# Side-chain swaps in a nanobody against a bacterial DUF1934 protein

The nanobody covers a stretch of β-strands on a bacterial DUF1934 domain-containing protein, along with neighboring loops and a short helix. This surface mixes methionines, leucines and tyrosines with polar and charged groups.

Target sequence: MKEDYLITIHGTMEQDGESDSVKLMTRGSFVKRNGSFFISYKETEATGYAGCVTTVKVEDSHKVSMLRFGPAPSQLVIEKGRRHVCHYETGHGSLSLGVAADEIHSRLSDEGGTVRFSYLLDMETAAVSRNIVKITVKPAN

Starting nanobody: QLQLVESGGGLVQAGGSMRLSCAASRNIRYSMMGWHRQAPGKQRELVAKQLGDRTDYADSVKGRFTISRDNTKNTVYLQMNSLKVEDTAVYYCAAFDQLRYYFYWGQGTQVTVSS

Here is the predicted structure of the unmutated complex.
């Protein structure tokens, strides 16, 4: 994997009238393939996922998939107009969450750009939290 | 990396009560927290999960077990009442960081219920 891009991820969680934010800046790859954009970066010891590669697949302003490959694989699918149940295989059982897209706005091009998306999480009841993610991709040099 | 450390396990007689604790190495306010258990020869199963103020329980423990948390201490609890021999298992704390998309397990604590 060529790490020619600087990837900045800013996430905000809103729950019970309060919010918190996290920021990640890392180097990774960015490619367009079959009409979709792929933003990929290696996980580190700091996350506990060393040896994994996380890929964010962006399909226009309609669908965003967060995929993790390696020894601890997983996926999170955020799609306009379609609720997904995300299953996390834990090696010994599974955990599930309902995921519904709120907003998806992609301004990605072959040279980089931004994608912003938000989604609601639920446990088969009313939404519990809203998550807002902005990813910025630019050439590293 | 989020580290989870369970404590409070041990030997208890059937009908008794026990409280498990799970200390997290950082803020868990916005994490989905859960308790799982693995009895000898069986697959690990979900016991309880909590996201925000919402909770959910396995049918086998409803009315007997309660998950709770103290966000100021970054600690999750499992109160287990009316314990049965079939509750004997290693109990694992789990956390899902929904924003960073990471899942973490503790090392487990043994609970043994004797008749």
């Amino acid at each position: 994997m060529k790490e020619d891009y600087l990837i900045t991820i800013h996430g905000t969680m809103e729950q019970d009238g309060e919010s918190d934010s996290v920021k990640l800046m890392t180097r990774g790859s960015f490619v367009k393939r079959n009409g979709s954009f792929f933003i990929s970066y290696k996980e580190t010891e700091a996350t506990g996922y060393a040896g994994c590669v996380t890929t964010v697949k962006v399909e226009d302003s309609h669908k965003v998939s967060m995929l993790r490959f390696g020894p601890a694989p997983s996926q999170l699918v955020i799609e306009k107009g379609r609720r997904h149940v995300c299953h996390y295989e834990t090696g010994h059982g599974s955990l599930s969450l309902g995921v519904a897209a709120d907003e998806i706005h992609s301004r990605l091009s072959d040279e980089g750009g931004t994608v912003r998306f938000s989604y609601l999480l639920d446990m088969e009841t009313a939404a519990v939290s809203r998550n807002i993610v902005k990813i910025t991709v630019k050439p590293a040099n | 990396q989020l580290q989870l450390v369970e404590s409070g396990g041990g030997l208890v007689q059937a009908g008794g009560s026990m409280r498990l604790s799970c200390a997290a190495s950082r803020n868990i306010r916005y994490s989905m927290m859960g308790w799982h258990r693995q009895a000898p020869g069986k697959q690990r199963e979900l016991v309880a999960k909590q996201l925000g103020d919402r909770t959910d329980y396995a049918d086998s423990v409803k009315g007997r077990f309660t998950i709770s948390r103290d966000n100021t201490k970054n600690t999750v609890y499992l109160q287990m009442n009316s314990l049965k021999v079939e509750d004997t298992a290693v109990y694992y704390c789990a956390a899902f960081d929904q924003l960073r998309y990471y899942f973490y397990w503790g090392q487990g604590t043994q609970v043994t219920v004797s008749s």

All structures and binding outcomes here come from computation, not experiment. Numbering is sequential along each chain and follows no antibody scheme. Each mutant is compared with the parent, the best design so far, and its swaps are dropped unless it becomes the new parent. CDR1, CDR2 and CDR3 are the nanobody's binding loops.

## Glutamine 98 to isoleucine, tyrosine 102 to threonine

What do two β-branched side chains do in CDR3?

Result: They are predicted to weaken binding greatly. In the parent, Gln98 hydrogen-bonds to the target's Tyr119 and Ser129, while Tyr102 bonds to target Glu43 and lies against Thr47, Tyr49 and Arg68. The mutant has no reliable pose, so blaming lost bonds is an inference.

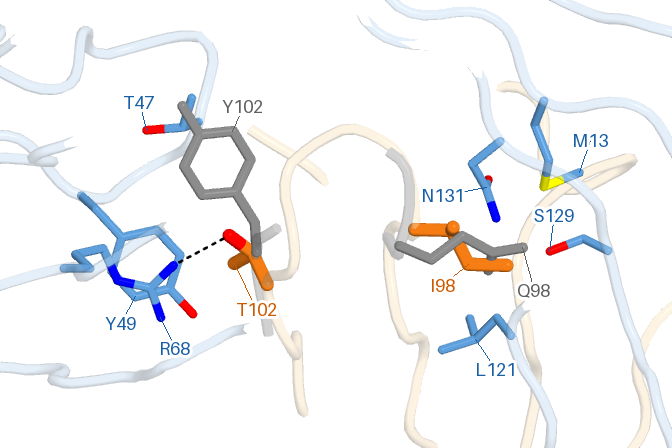
Glutamine 98 to isoleucine and tyrosine 102 to threonine, with old side chains gray, new ones orange, and target residues including Tyr49 and Ser129 blue. In every panel, a dashed line is a polar contact in that particular model; a bond that most other predictions lack is treated as absent in the text.

## Arginine 54 to leucine, phenylalanine 96 to tryptophan

What follows from removing a CDR2 charge and enlarging a CDR3 ring?

Result: Predicted binding is essentially unchanged, and the parent stays. Leu54 gives up a hydrogen bond to target Thr125 but meets Met123. Trp96 exchanges target Tyr88 for Leu121. Gains and losses may cancel.

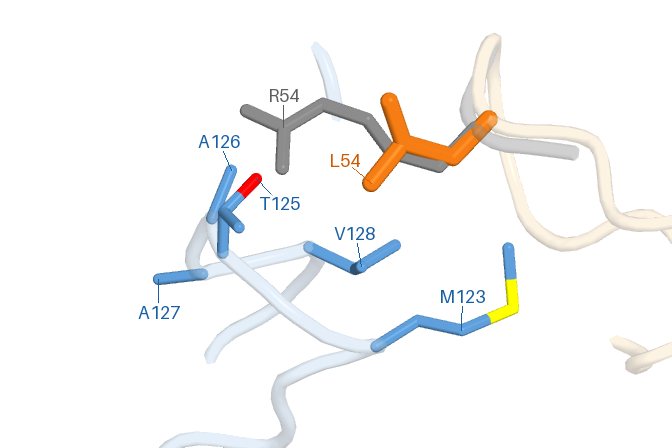
Arginine 54 to leucine, beside target Met123, Thr125 and Val128.

## Arginine 54 to isoleucine, tyrosine 102 to threonine

How does threonine 102 fare with a different partner?

Result: The pair is computed to be unfavorable, and the binder cannot be placed confidently. Both mutants carrying Thr102 lose ground, suggesting that threonine is too short to replace tyrosine there.

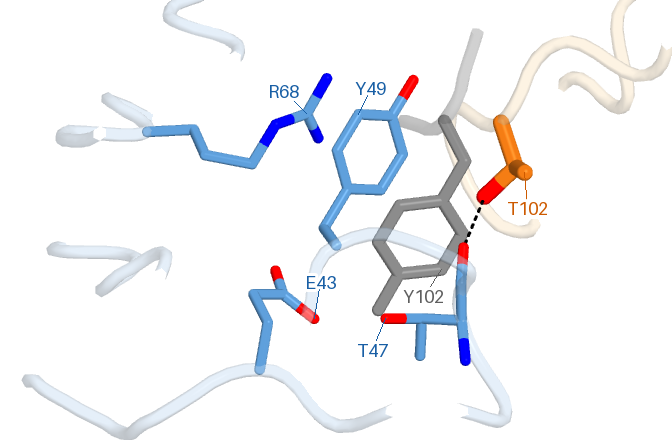
Tyrosine 102 to threonine, near target Glu43, Thr47, Tyr49 and Arg68.

## Tyrosine 101 to threonine, phenylalanine 103 to glutamate

What if two CDR3 rings give way to smaller polar groups?

Result: This is predicted to diminish binding sharply. The parent's Tyr101 rests against target Leu76 and Tyr88, and its Phe103 against target Thr90 and Leu95. No dependable pose emerges, but lost hydrophobic contact is a plausible cause.

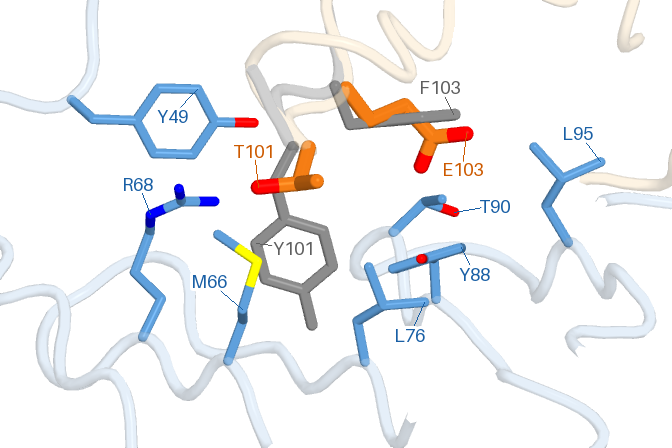
Tyrosine 101 to threonine and phenylalanine 103 to glutamate, overlaid on the parent's pose near target Leu76, Tyr88 and Leu95.

## Glycine 52 to tyrosine, tyrosine 101 to phenylalanine

What if CDR2 gains a ring and CDR3 sheds a hydroxyl?

Result: The swaps are predicted to strengthen binding, making this the new parent. Tyr52 lies against target Gln15 and Ser129, where glycine made little contact. Phe101 loses hydrogen bonds to the target's Gln75 and Leu76 backbone but packs with nonpolar Met66 and Leu76. Binder Gln98 also gains a bond to target Asn131. Either swap could be responsible.

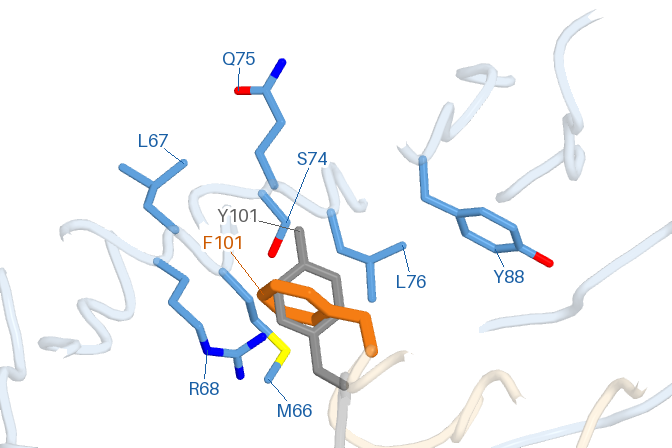
Tyrosine 101 to phenylalanine, among target Met66, Arg68, Leu76 and Tyr88.

## Tyrosine 102 to arginine, phenylalanine 103 to leucine

How do a cation and an aliphatic chain compare with two rings?

Result: They are computed to be strongly unfavorable, with no trustworthy pose. Arginine might seem a natural partner for target Glu43, but it could also be repelled by target Arg68. This mutant alone cannot separate the two swaps.

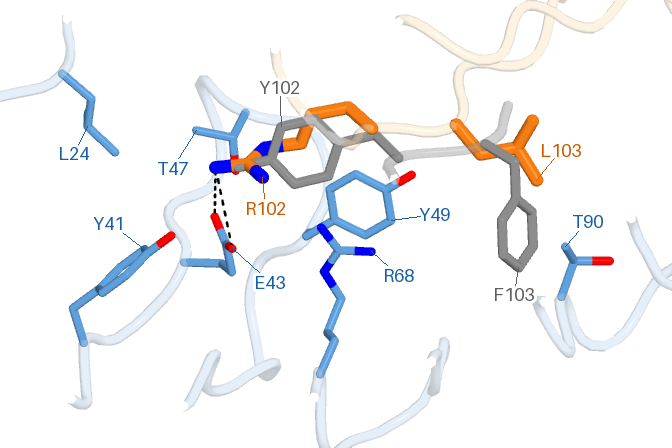
Tyrosine 102 to arginine and phenylalanine 103 to leucine, near target Glu43, Tyr49 and Arg68.

## Tyrosine 52 to glycine, phenylalanine 103 to aspartate

What happens when glycine returns and position 103 turns acidic?

Result: The combination is predicted to weaken binding severely. The parent's Phe103 touches target Tyr88, and burying a carboxylate there would probably be costly, though the mutant's placement is uncertain.

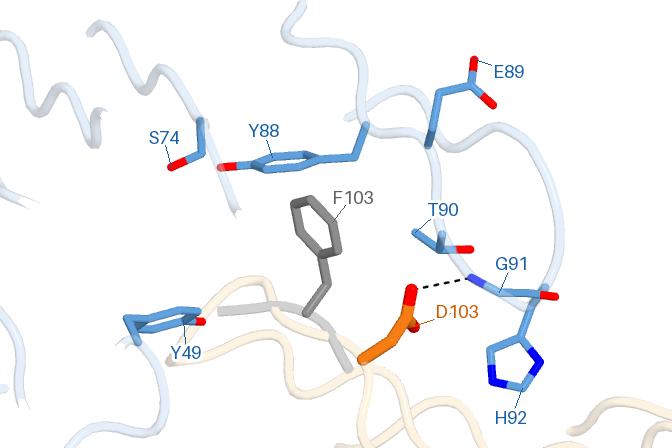
Phenylalanine 103 to aspartate, near target Tyr49, Tyr88 and Thr90.

## Tyrosine 30 to lysine, leucine 99 to methionine

What do more flexible side chains bring to CDR1 and CDR3?

Result: They are predicted to diminish binding greatly, leaving no credible pose. The parent's Tyr30 and Leu99 both press on target Met13, so the swaps may disturb one shared patch.

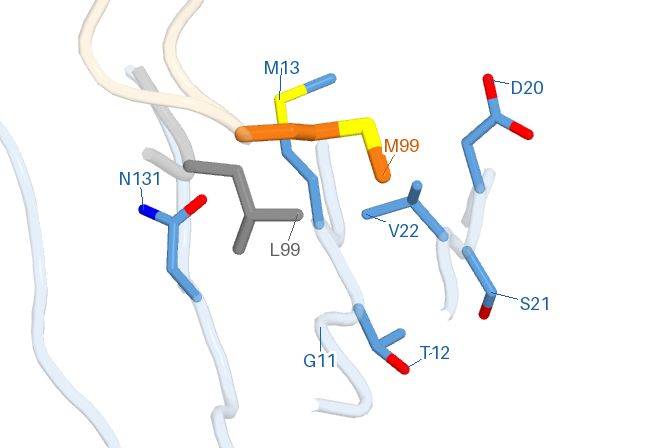
Leucine 99 to methionine, beside target Gly11, Met13 and Val22.

## Lysine 49 to isoleucine, phenylalanine 96 to isoleucine

Does isoleucine suit these CDR2 and CDR3 sites?

Result: The mutant is computed to be unfavorable. Ile49 keeps target Met123 but loses Leu95. Ile96 only grazes target Leu95, whereas phenylalanine reaches Tyr88 and Leu97. Reach seems to matter as well as hydrophobicity.

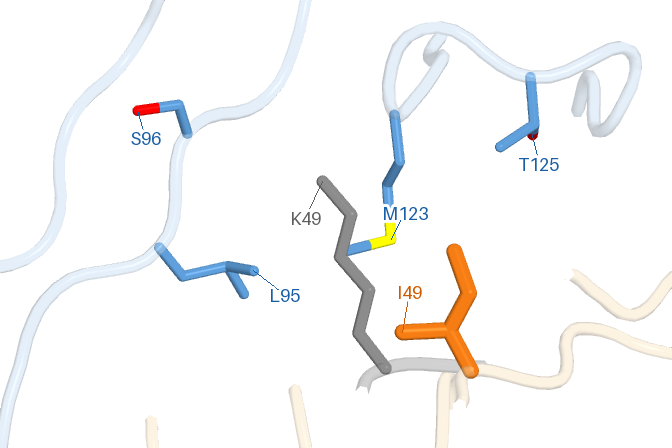
Lysine 49 to isoleucine, near target Leu95 and Met123.

## Glutamine 98 to isoleucine, tyrosine 102 to threonine, revisited

How does this pair behave alongside the binder's Tyr52 and Phe101?

Result: Again it is predicted to weaken binding greatly, without a reliable pose. Isoleucine cannot reproduce Gln98's side-chain bonds to target Ser129 and Asn131, and threonine probably cannot reach target Glu43.

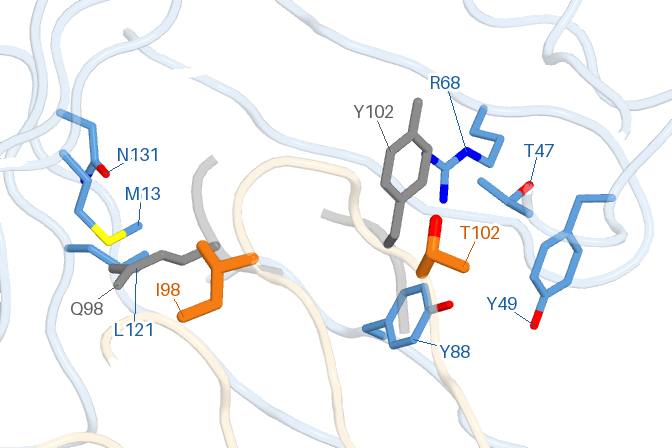
Glutamine 98 to isoleucine and tyrosine 102 to threonine, near target Tyr49, Leu121 and Asn131.

## Tyrosine 52 to methionine, threonine 55 to isoleucine

What does a less polar CDR2 do?

Result: It is computed to be highly unfavorable. Met52 touches target Glu18 instead of Gln15 and Ser129, and Ile55 finds no lasting contact where threonine brushed target Met123. Binder Leu99 loses its backbone bond to target Tyr119, hinting at a wider shift.

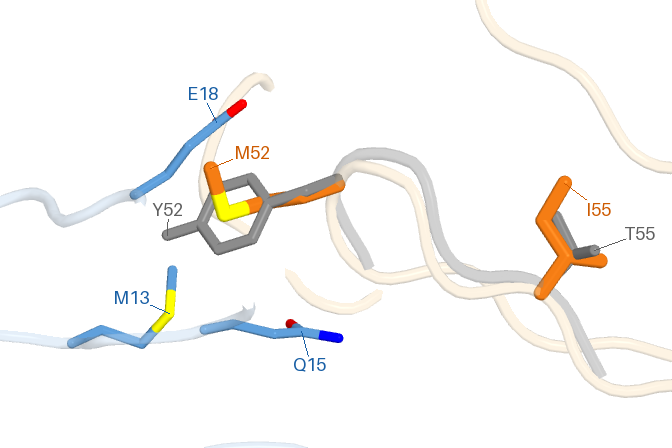
Tyrosine 52 to methionine and threonine 55 to isoleucine, with the parent overlaid on the new pose near target Met13, Gln15 and Glu18.

## Tyrosine 52 to glycine, phenylalanine 103 to leucine

What happens when glycine returns and position 103 turns aliphatic?

Result: This is predicted to boost binding, and both swaps carry forward. Leu103 keeps the backbone bond to target Tyr49 and contact with Tyr88, and adds Leu95. Gly52 makes little contact, while binder Arg29 and Tyr30 now engage target Gln15.

The earlier Gly52 and Asp103 mutant differs only at 103, so the predictions clearly prefer leucine to aspartate there. Arg102 also now looks the likelier liability in its pairing with Leu103.

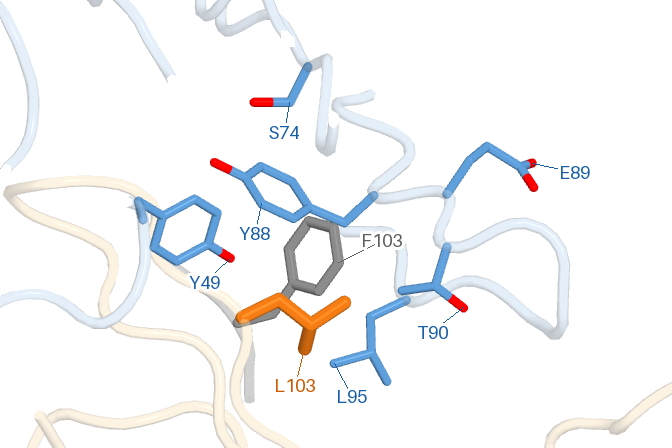
Phenylalanine 103 to leucine, among target Tyr49, Tyr88 and Leu95.

## Phenylalanine 101 to isoleucine, tyrosine 102 to arginine

What if these adjacent CDR3 rings are replaced together?

Result: The swaps are predicted to diminish binding steeply, and the pose is unresolved. The parent's Phe101 contacts target Met66, Arg68 and Ser74, but the feature shared with several earlier setbacks is the removal of binder Tyr102.

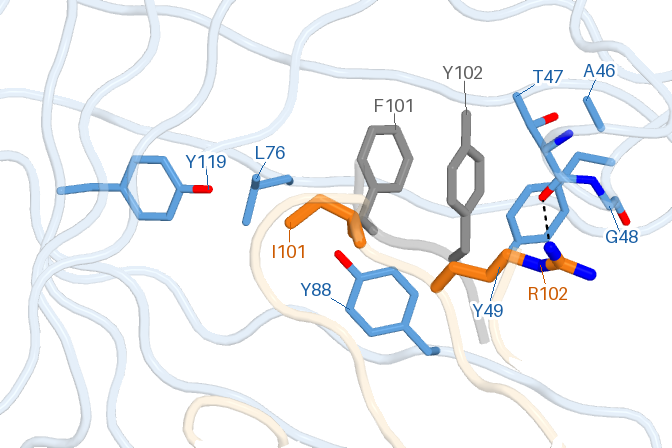
Phenylalanine 101 to isoleucine and tyrosine 102 to arginine, near target Thr47, Tyr49 and Tyr88.

## Glycine 34 to histidine, phenylalanine 101 to glycine

What if CDR1 gains a side chain while CDR3 gives one up?

Result: The exchange is computed to be favorable, and this mutant becomes the parent. His34 reaches target Leu95 from a position that had no stable contact. Gly101 gives up the ring's packing but keeps the backbone bond to target Arg68. The ring thus appears dispensable here, although neither swap is tested alone.

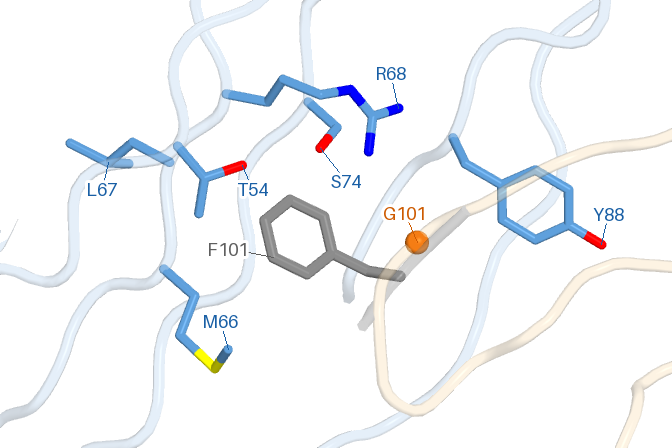
Phenylalanine 101 to glycine, near target Met66, Arg68 and Ser74.

## Tyrosine 30 to tryptophan, tyrosine 102 to glutamine

How do a larger CDR1 ring and a CDR3 amide fare?

Result: They are predicted to weaken binding substantially. Trp30 touches more residues but lacks tyrosine's bonds to the target's Ser19 and Asp20 backbone. Gln102 bonds to target Arg68 instead of Glu43. Nearby bonds to target Ala46, Thr47 and Tyr49 also vanish, suggesting that binder Tyr102 steadies this region.

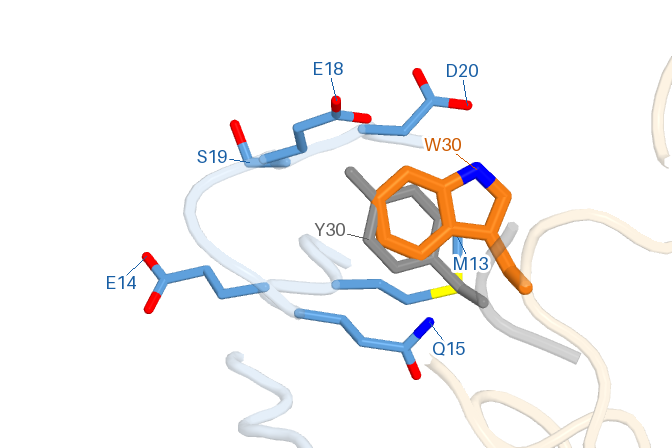
Tyrosine 30 to tryptophan, beside target Met13, Gln15, Ser19 and Asp20.

## Aspartate 56 to glycine, tyrosine 104 to phenylalanine

What comes of trimming a CDR2 carboxylate and a CDR3 hydroxyl?

Result: This is computed to be very unfavorable. Phe104 still touches target Thr47 but cannot hydrogen-bond to its backbone. Binder position 56 only skims target Met123 either way. The missing bond may explain the drop, though glycine could also loosen CDR2.

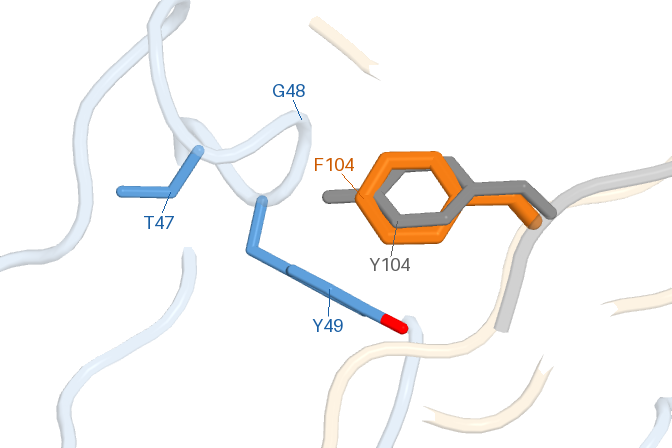
Tyrosine 104 to phenylalanine, beside target Thr47, Gly48 and Tyr49.

## Tyrosine 30 to glutamine, glycine 52 to proline

What do a CDR1 amide and a stiffer CDR2 do?

Result: They are predicted to diminish binding heavily, with no convincing pose. Glutamine may not replace the ring lying on target Met13 and Gln15, and proline may distort a loop that passes close to target Gln15 and Val128.

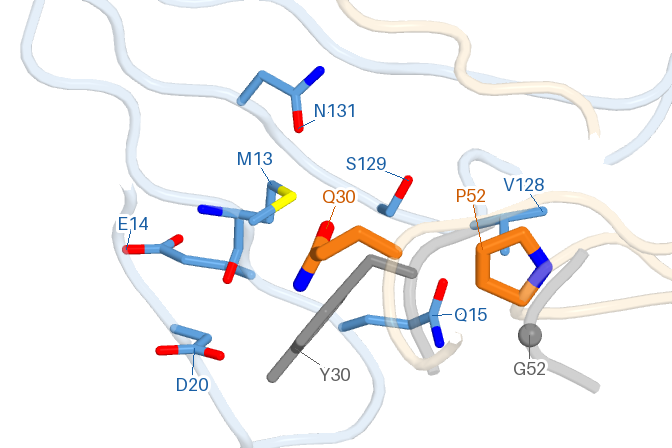
Tyrosine 30 to glutamine and glycine 52 to proline, overlaid on the parent's pose near target Met13, Gln15 and Val128.

## What this target wants

The best design differs from the start by glycine 34 to histidine, tyrosine 101 to glycine and phenylalanine 103 to leucine. Together these are predicted to strengthen binding greatly, and the interface is modelled with confidence.

Final nanobody: QLQLVESGGGLVQAGGSMRLSCAASRNIRYSMMHWHRQAPGKQRELVAKQLGDRTDYADSVKGRFTISRDNTKNTVYLQMNSLKVEDTAVYYCAAFDQLRGYLYWGQGTQVTVSS

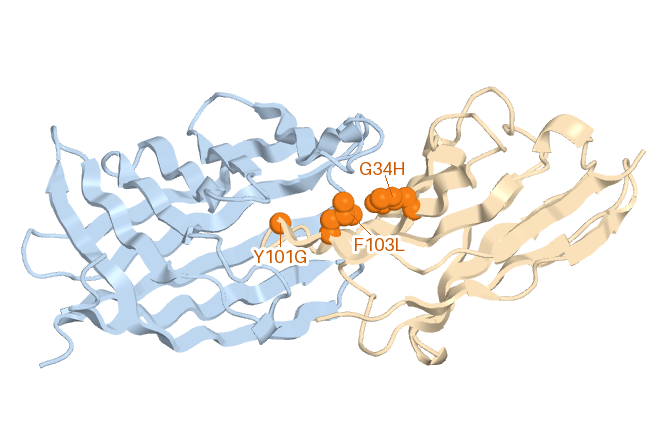
The final complex, with the target pale blue, the binder pale orange and side chains that differ from the start as orange spheres.

The predictions favor an interface built around CDR3, though paired swaps make most single-position lessons tentative. They favor tyrosines at binder positions 102 and 104, whose rings pack while their hydroxyls bond to target Glu43 and the Thr47 backbone. They also favor keeping a polar Gln98 facing target Asn131, and Tyr30 and Leu99 over target Met13.

Binder position 103 suits a hydrophobic residue such as leucine, and 96 an aromatic one. Position 101 can manage with its backbone alone, at least when His34 covers target Leu95.

The predictions disfavor acids at 103, every tested replacement of Tyr30 or Tyr102, and nonpolar swaps that sacrifice the hydrogen bonds at 98 or 104.